# A nanobody against a peptidoglycan binding-like domain

The target is a peptidoglycan binding-like domain-containing protein from Gammaproteobacteria.

Target sequence: MSLNDRGAPTASTQNVMMVQESMKVAGFYHGDIDGLAGSKTYNAVRAYKKMNHMPVNNQLTDEFIEHVREHA

Starting nanobody, numbered sequentially along the chain: QVQLQESGGGLVQPGGSLRLSCAASGLTDGDTLTSWYRQAPGKERELVATTLSGTDFIQYADSVKGRFTISRDNAKNTVSLQMNSLKPEDTAVYYCNLIEFRGDRYDRYWGQGTQVTVSS

All structures and binding changes here are computed predictions, not laboratory measurements.

## The binder's CDR loops

The first candidate, D29N/E100L/R102S/D104N, likely binds on par with the parent sequence. Binder position 29 lies in CDR1 and the others in CDR3, and none holds steady contact with the target before or after. Binder Q59 gains a hydrogen bond to target H30, without apparent benefit.

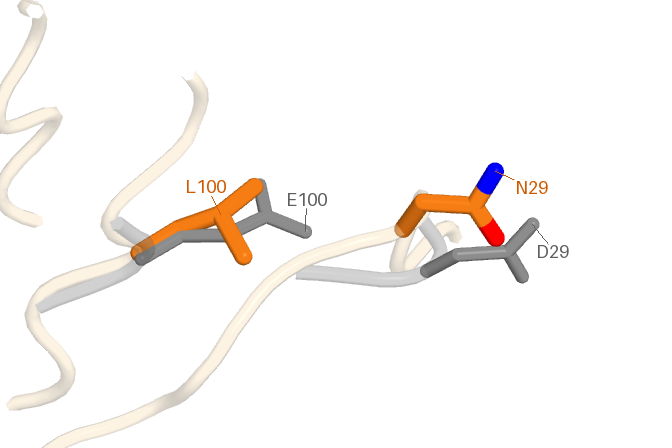
D29N and E100L, with the old binder overlaid on the new pose, old side chains gray and new ones orange; target residues, blue in these close-ups, are too distant to appear. Only one of the repeated predictions is pictured each time, with dashes for its possible hydrogen bonds; the text follows the consensus of the predictions, so the two can differ.

Q59Y/F101Y/Y106I is predicted to strongly disfavor binding. In the parent, Q59 of CDR2 hydrogen-bonds to the backbone of target F28, H30 and K40. In CDR3, F101 lies against target F28 and M51, and Y106 hydrogen-bonds to target N52. The candidate has no reliable pose, so we cannot tell which disruption matters most.

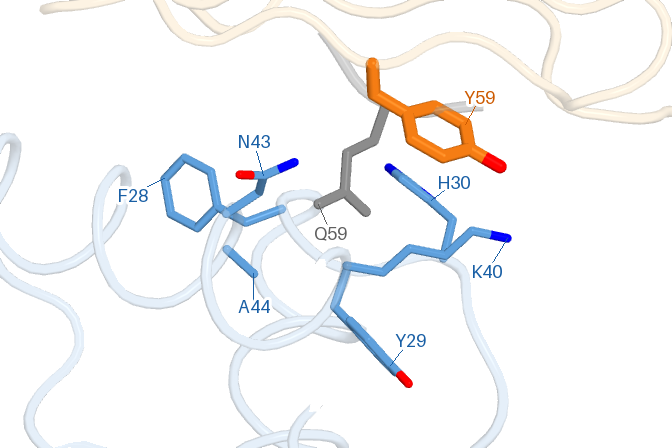
Q59Y with target F28, Y29, H30 and K40.

For D104G, the binding outlook is likely positive, and this becomes the parent sequence. Neither residue at this CDR3 position steadily touches the target, although binder L52 gains contact with target K50. Glycine allows backbone angles that other residues resist, so it may help the loop settle.

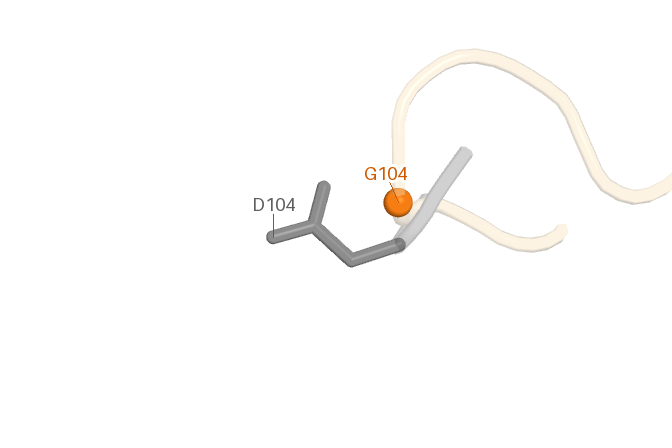
D104G, with no target residue near enough to draw.

The predicted verdict on L33F/L52F/E100L is greatly reduced binding, and the parent stays. In CDR1, F33 keeps leucine's contacts with target F28 and M51 but exchanges G27 for A47. In CDR2, F52 meets the same target residues as leucine (A47, K50 and M51), while binder position 100 still only grazes M51. Binder T50 loses its hydrogen bond to the target G27 backbone, suggesting that the bulkier rings displace their neighbors.

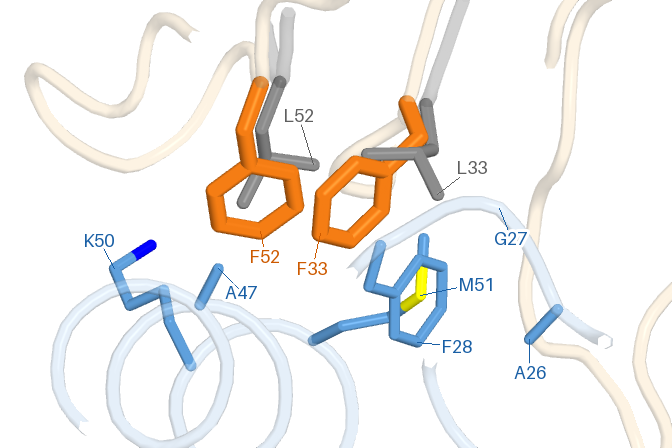
L33F and L52F with target G27, F28, A47, K50 and M51.

After E100L/R102S/G104N/R105G, the binder likely binds far more loosely. These CDR3 positions have almost no target contact, yet binder L33, L52 and F101 lose touch with target M51, K50 and N52, respectively. A change in loop shape is plausible, particularly as the glycine at 104 is gone.

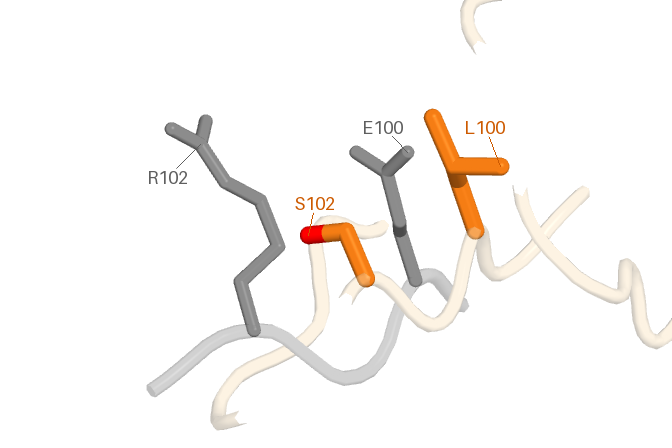
E100L and R102S, with no target residue close enough to show.

With T55K/F101L/Y106A, binding is likely much weaker than the parent's, and no dependable complex emerges. In the parent, binder F101 covers target M51, N52 and H53, while binder Y106 touches Y48 and M51 and hydrogen-bonds to N52. Smaller side chains probably leave this patch exposed. In CDR2, T55K also puts a positive charge beside target K50.

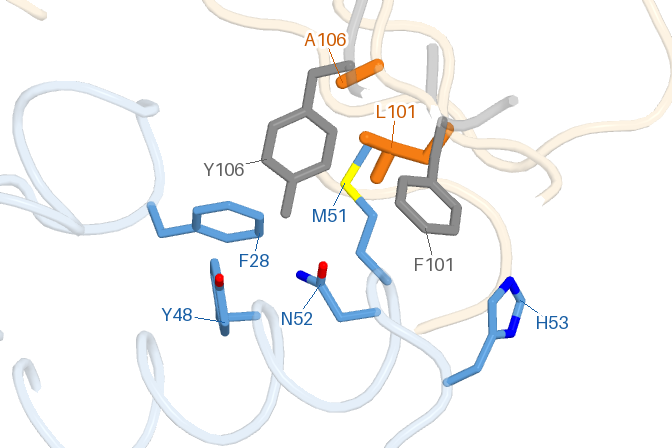
F101L and Y106A, overlaid on the parent's pose, with target F28, Y48, M51, N52 and H53.

D29F/E100D/R102S/G104N is expected to disfavor binding. None of the new residues steadily touches the target, and binder F101 loses its contacts with target N52 and H53. Again, removing G104 coincides with a loss at F101, though the other substitutions could contribute.

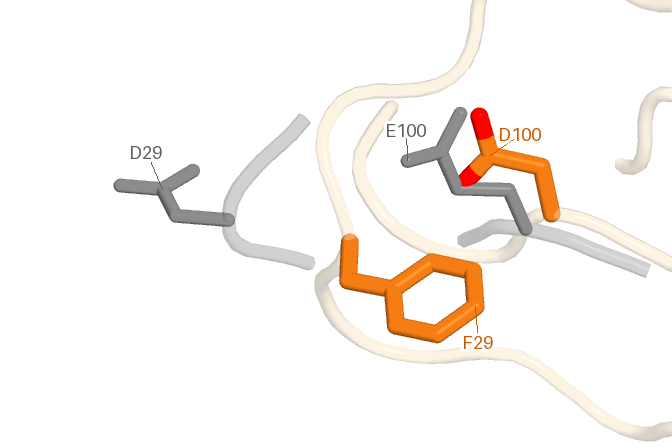
E100D and D29F, with no target residue in drawing range.

## The surface around target G27, F28 and M51

The predicted outlook for L33I/S35Q/T50Y/F57G is strongly negative, with no trustworthy pose. In the parent, binder L33 and S35 of CDR1 lie by target G27, and T50 of CDR2 hydrogen-bonds to its backbone and to target H30. Larger residues may not fit against this glycine. F57G also removes the binder ring that covers target F28, N43, A44 and A47.

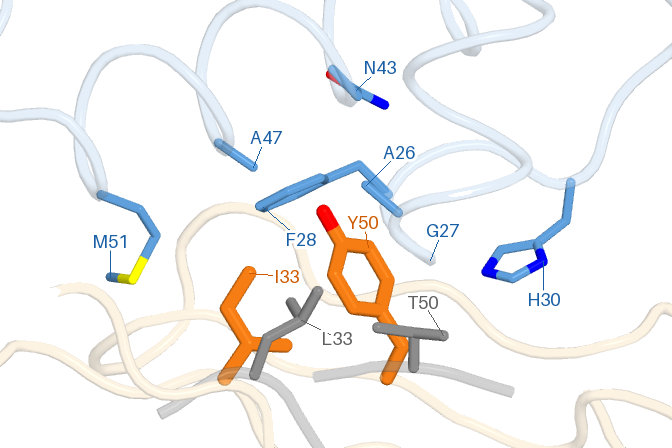
L33I and T50Y with target G27, F28, H30 and M51.

The computed verdict on L33D/I99T/F101E is sharply reduced binding, and the binder cannot be placed reliably. All three original residues, L33 in CDR1 and I99 and F101 in CDR3, touch target M51. Burying carboxylates against methionine costs them their water without offering a charged partner, which probably contributes.

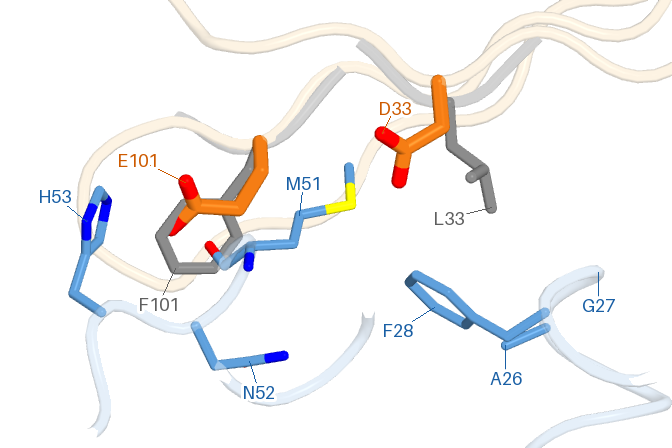
L33D and F101E, overlaid on the parent's pose, with target G27, F28, M51, N52 and H53.

After D31W/S35T/F57W/Y106L, the binder likely binds much more loosely, and its placement is uncertain. Binder D31 of CDR1 only brushes target K50, M51 and H53 in the parent, as S35 does G27. Tryptophan may crowd that edge or binder F57's site beside target F28, while leucine cannot reproduce Y106's side-chain polarity near target N52.

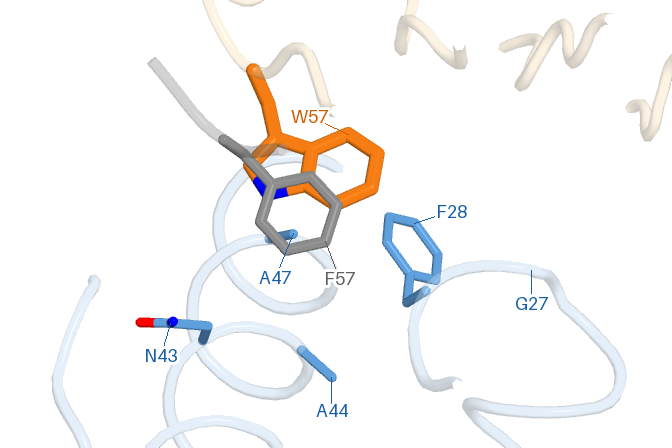
F57W with target F28, N43, A44 and A47.

T32M/L52F/Q59L/F101S likely leaves the binder far weaker than the parent, again without a credible pose. Binder T32 of CDR1 had only skimmed target M51. The other substitutions add bulk beside target A47 and K50, remove Q59's hydrogen bonds to the target H30 and K40 backbone, and strip the ring from binder position 101. Their effects cannot be separated.

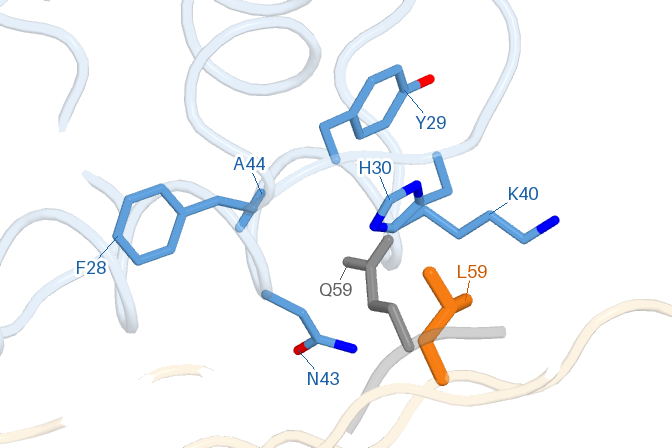
Q59L with target F28, Y29, H30 and K40.

D56P/R105G/Y106F is predicted to weigh heavily against binding and yields no settled complex. Binder D56 in CDR2 and R105 in CDR3 have no steady target contact, but proline restricts a backbone and glycine loosens it. Phenylalanine keeps the ring that meets target Y48 and M51 while dropping Y106's hydroxyl. Either loop shape or lost hydrogen bonding could be responsible.

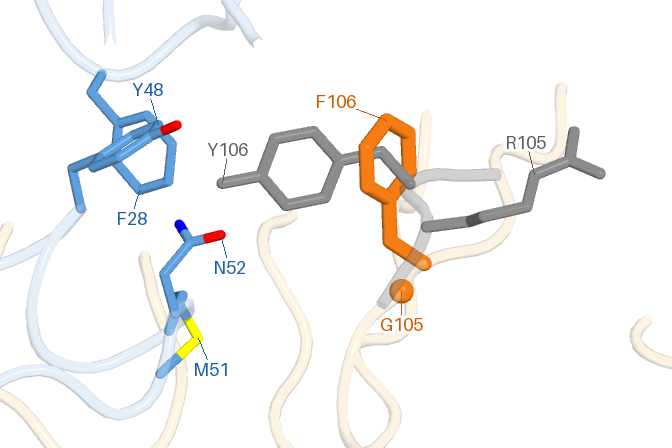
Y106F and R105G with target F28, Y48, M51 and N52.

## The edges of the interface in CDR1 and CDR2

For S53N/I99L/R105Y, the binding outlook is likely positive, and all three substitutions are carried forward. Binder L99 touches target M51 as isoleucine did, while positions 53 in CDR2 and 105 in CDR3 remain without steady contact. Binder D31 gains a hydrogen bond to target H53, and binder R108 shifts its hydrogen bond from the backbone of target V25 to that of A26. The benefit may therefore be indirect.

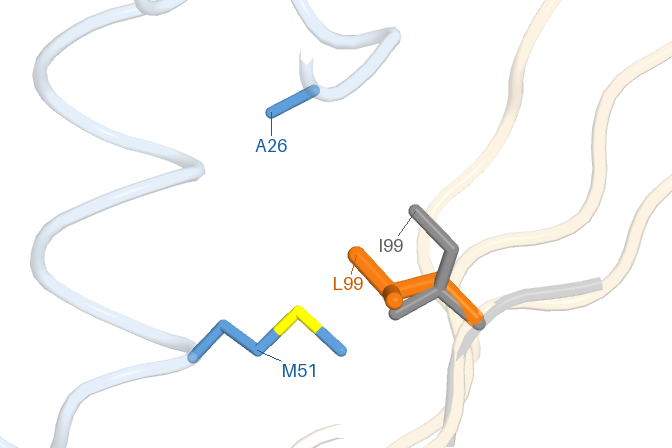
I99L with target A26 and M51.

The predicted verdict on D29N alone is reduced binding, so the parent stays. This CDR1 position has no steady target contact with either side chain, and binder R108 even regains its hydrogen bond to target V25. The contacts do not explain the decline.

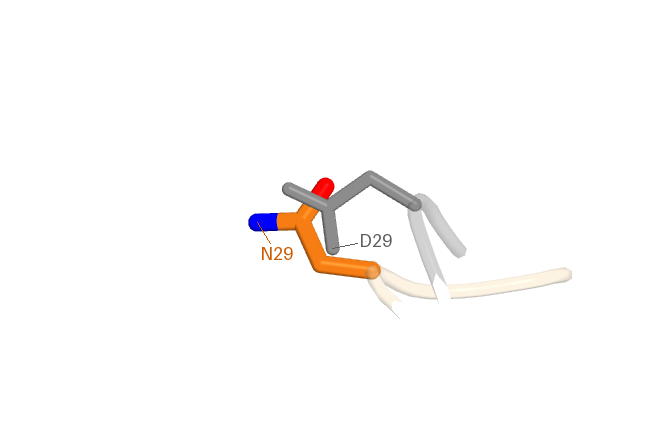
D29N, with no target residue nearby to draw.

After D29N/G30S/L52M/Q59L, the binder likely binds far more tightly, giving a new parent sequence. Binder N29 and S30 make no steady contacts. Flexible M52 keeps leucine's contacts with target A47 and K50 and also reaches M51. Binder L59 gives up glutamine's hydrogen bonds to the target H30 and K40 backbone and instead rests against F28, Y29 and H30. Binder L99 now meets target A26, and F101 meets F28.

Better nonpolar packing plausibly outweighs the lost hydrogen bonds, but no substitution is isolated here. Context matters too: D29N alone and an earlier combination containing Q59L are both predicted to weaken binding.

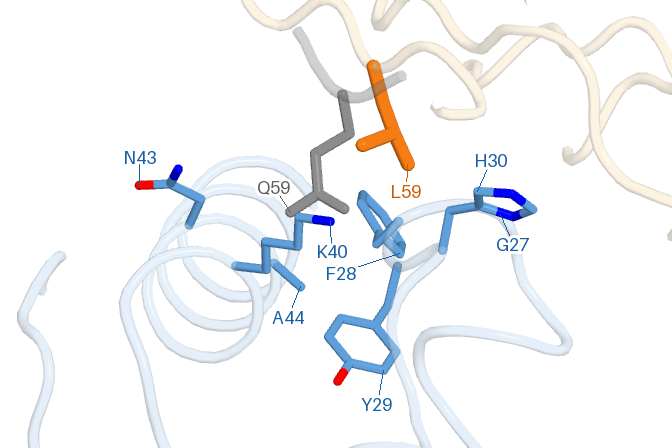
Q59L with target F28, Y29, H30 and K40.

## CDR3 and its neighbors

With G104N alone, binding is likely much weaker than the parent's, and no reliable pose remains. In this parent, the backbone of binder G104 hydrogen-bonds to target N52. Adding a side chain may obstruct that approach or disfavor the required turn, consistent with the earlier predicted benefit of glycine over aspartate.

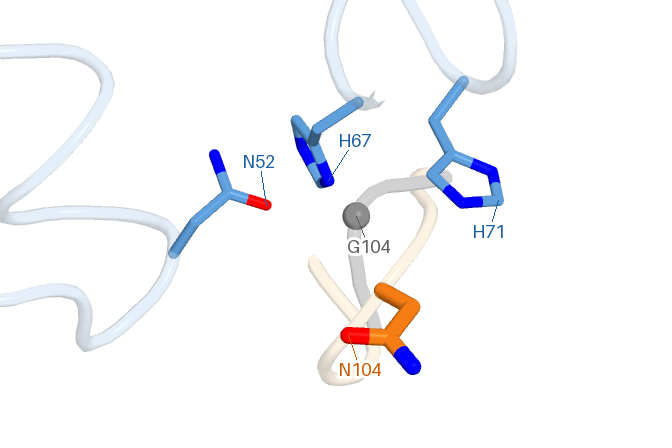
G104N with target N52, H67 and H71.

F57Q/G104Y/Y105R/Y106R is expected to strongly disfavor binding, and the complex is poorly defined. In the parent, binder F57 touches target F28 and A47, Y105 touches target H71, and Y106 touches target A26. Polar or charged residues replace all these rings, and G104 is lost too, which might suffice by itself.

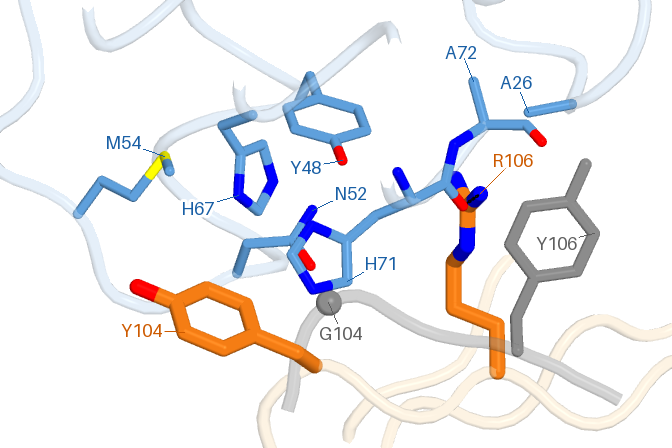
Y106R and G104Y with target A26, Y48, N52 and H71.

The predicted outlook for R108K is strongly negative. Arginine at this CDR3 position hydrogen-bonds to the backbone of target V25, whereas lysine only grazes that residue. Binder Y106 also loses target A26, and framework L47 loses target H30. Since the charge is unchanged, arginine's reach and flat hydrogen-bonding group probably matter.

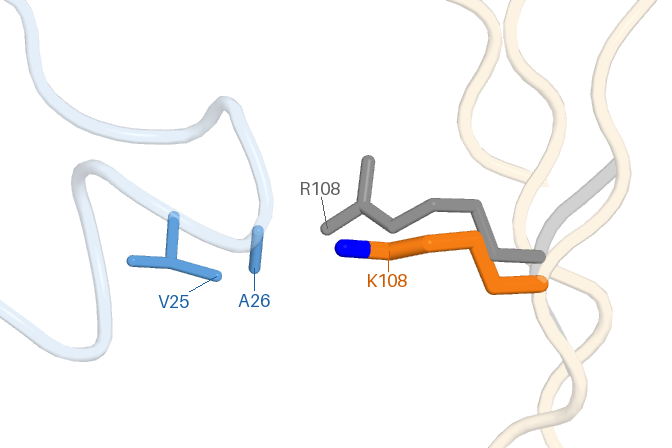
R108K with target V25 and A26.

The computed verdict on D31V/T32W/F101Y is much reduced binding, and the parent is retained. Binder V31 trades aspartate's hydrogen bond to target H53 for contact with M51, which W32, like threonine, only brushes. Binder Y101 keeps target M51 and N52 but exchanges F28 for H53. Binder Y105 and Y106 leave target H71 and A26, and Y106 moves to M51 and N52, suggesting a less favorable seating of CDR3.

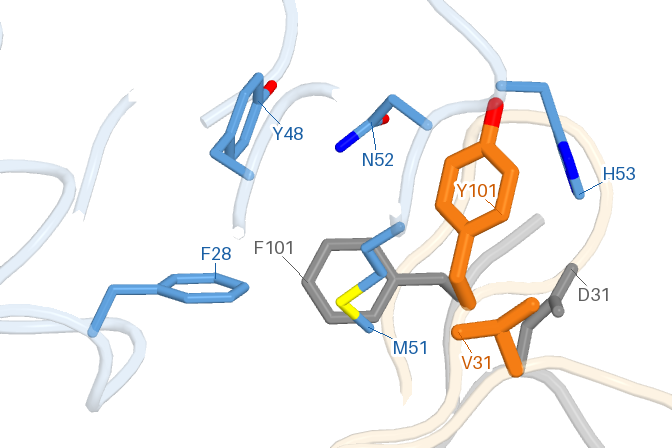
F101Y and D31V with target F28, M51, N52 and H53.

## What the target wants from a binder

The best design carries D29N/G30S/L52M/S53N/Q59L/I99L/D104G/R105Y. It has a confidently modelled interface and is predicted to bind far better than the starting nanobody.

Final sequence: QVQLQESGGGLVQPGGSLRLSCAASGLTNSDTLTSWYRQAPGKERELVATTMNGTDFILYADSVKGRFTISRDNAKNTVSLQMNSLKPEDTAVYYCNLLEFRGGYYDRYWGQGTQVTVSS

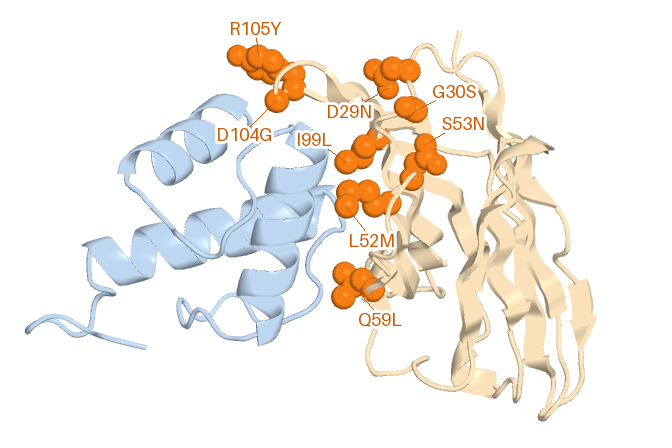
The final complex, with the target pale blue, the binder pale orange and the side chains that differ from the start as orange spheres.

The predictions favor nonpolar cover over target F28, A47 and M51, supplied by binder L33, M52, F57 and F101. Binder L59 extends this cover to target Y29 and H30, L99 and Y106 meet target A26, and Y105 meets target H71. Aliphatic side chains appear to suit binder positions 33, 52, 59 and 99, and aromatic rings 57, 101, 105 and 106, although most of this evidence comes from combined substitutions.

The clearest single-position preferences are glycine at binder 104, whose backbone bonds to target N52, and arginine at 108, which bonds to the target V25 backbone. The favored design also keeps small, polar T50 against target G27, a hydrogen bond from D31 to target H53, a backbone bond from G103 to target H71, and a salt bridge from framework D62 to target K40.

The predictions argue against charges facing target M51, bulky residues at binder 33, 50 or 52, and replacing F101, G104 or R108. They also counsel care at loop positions without steady target contact, since even these can change predicted binding.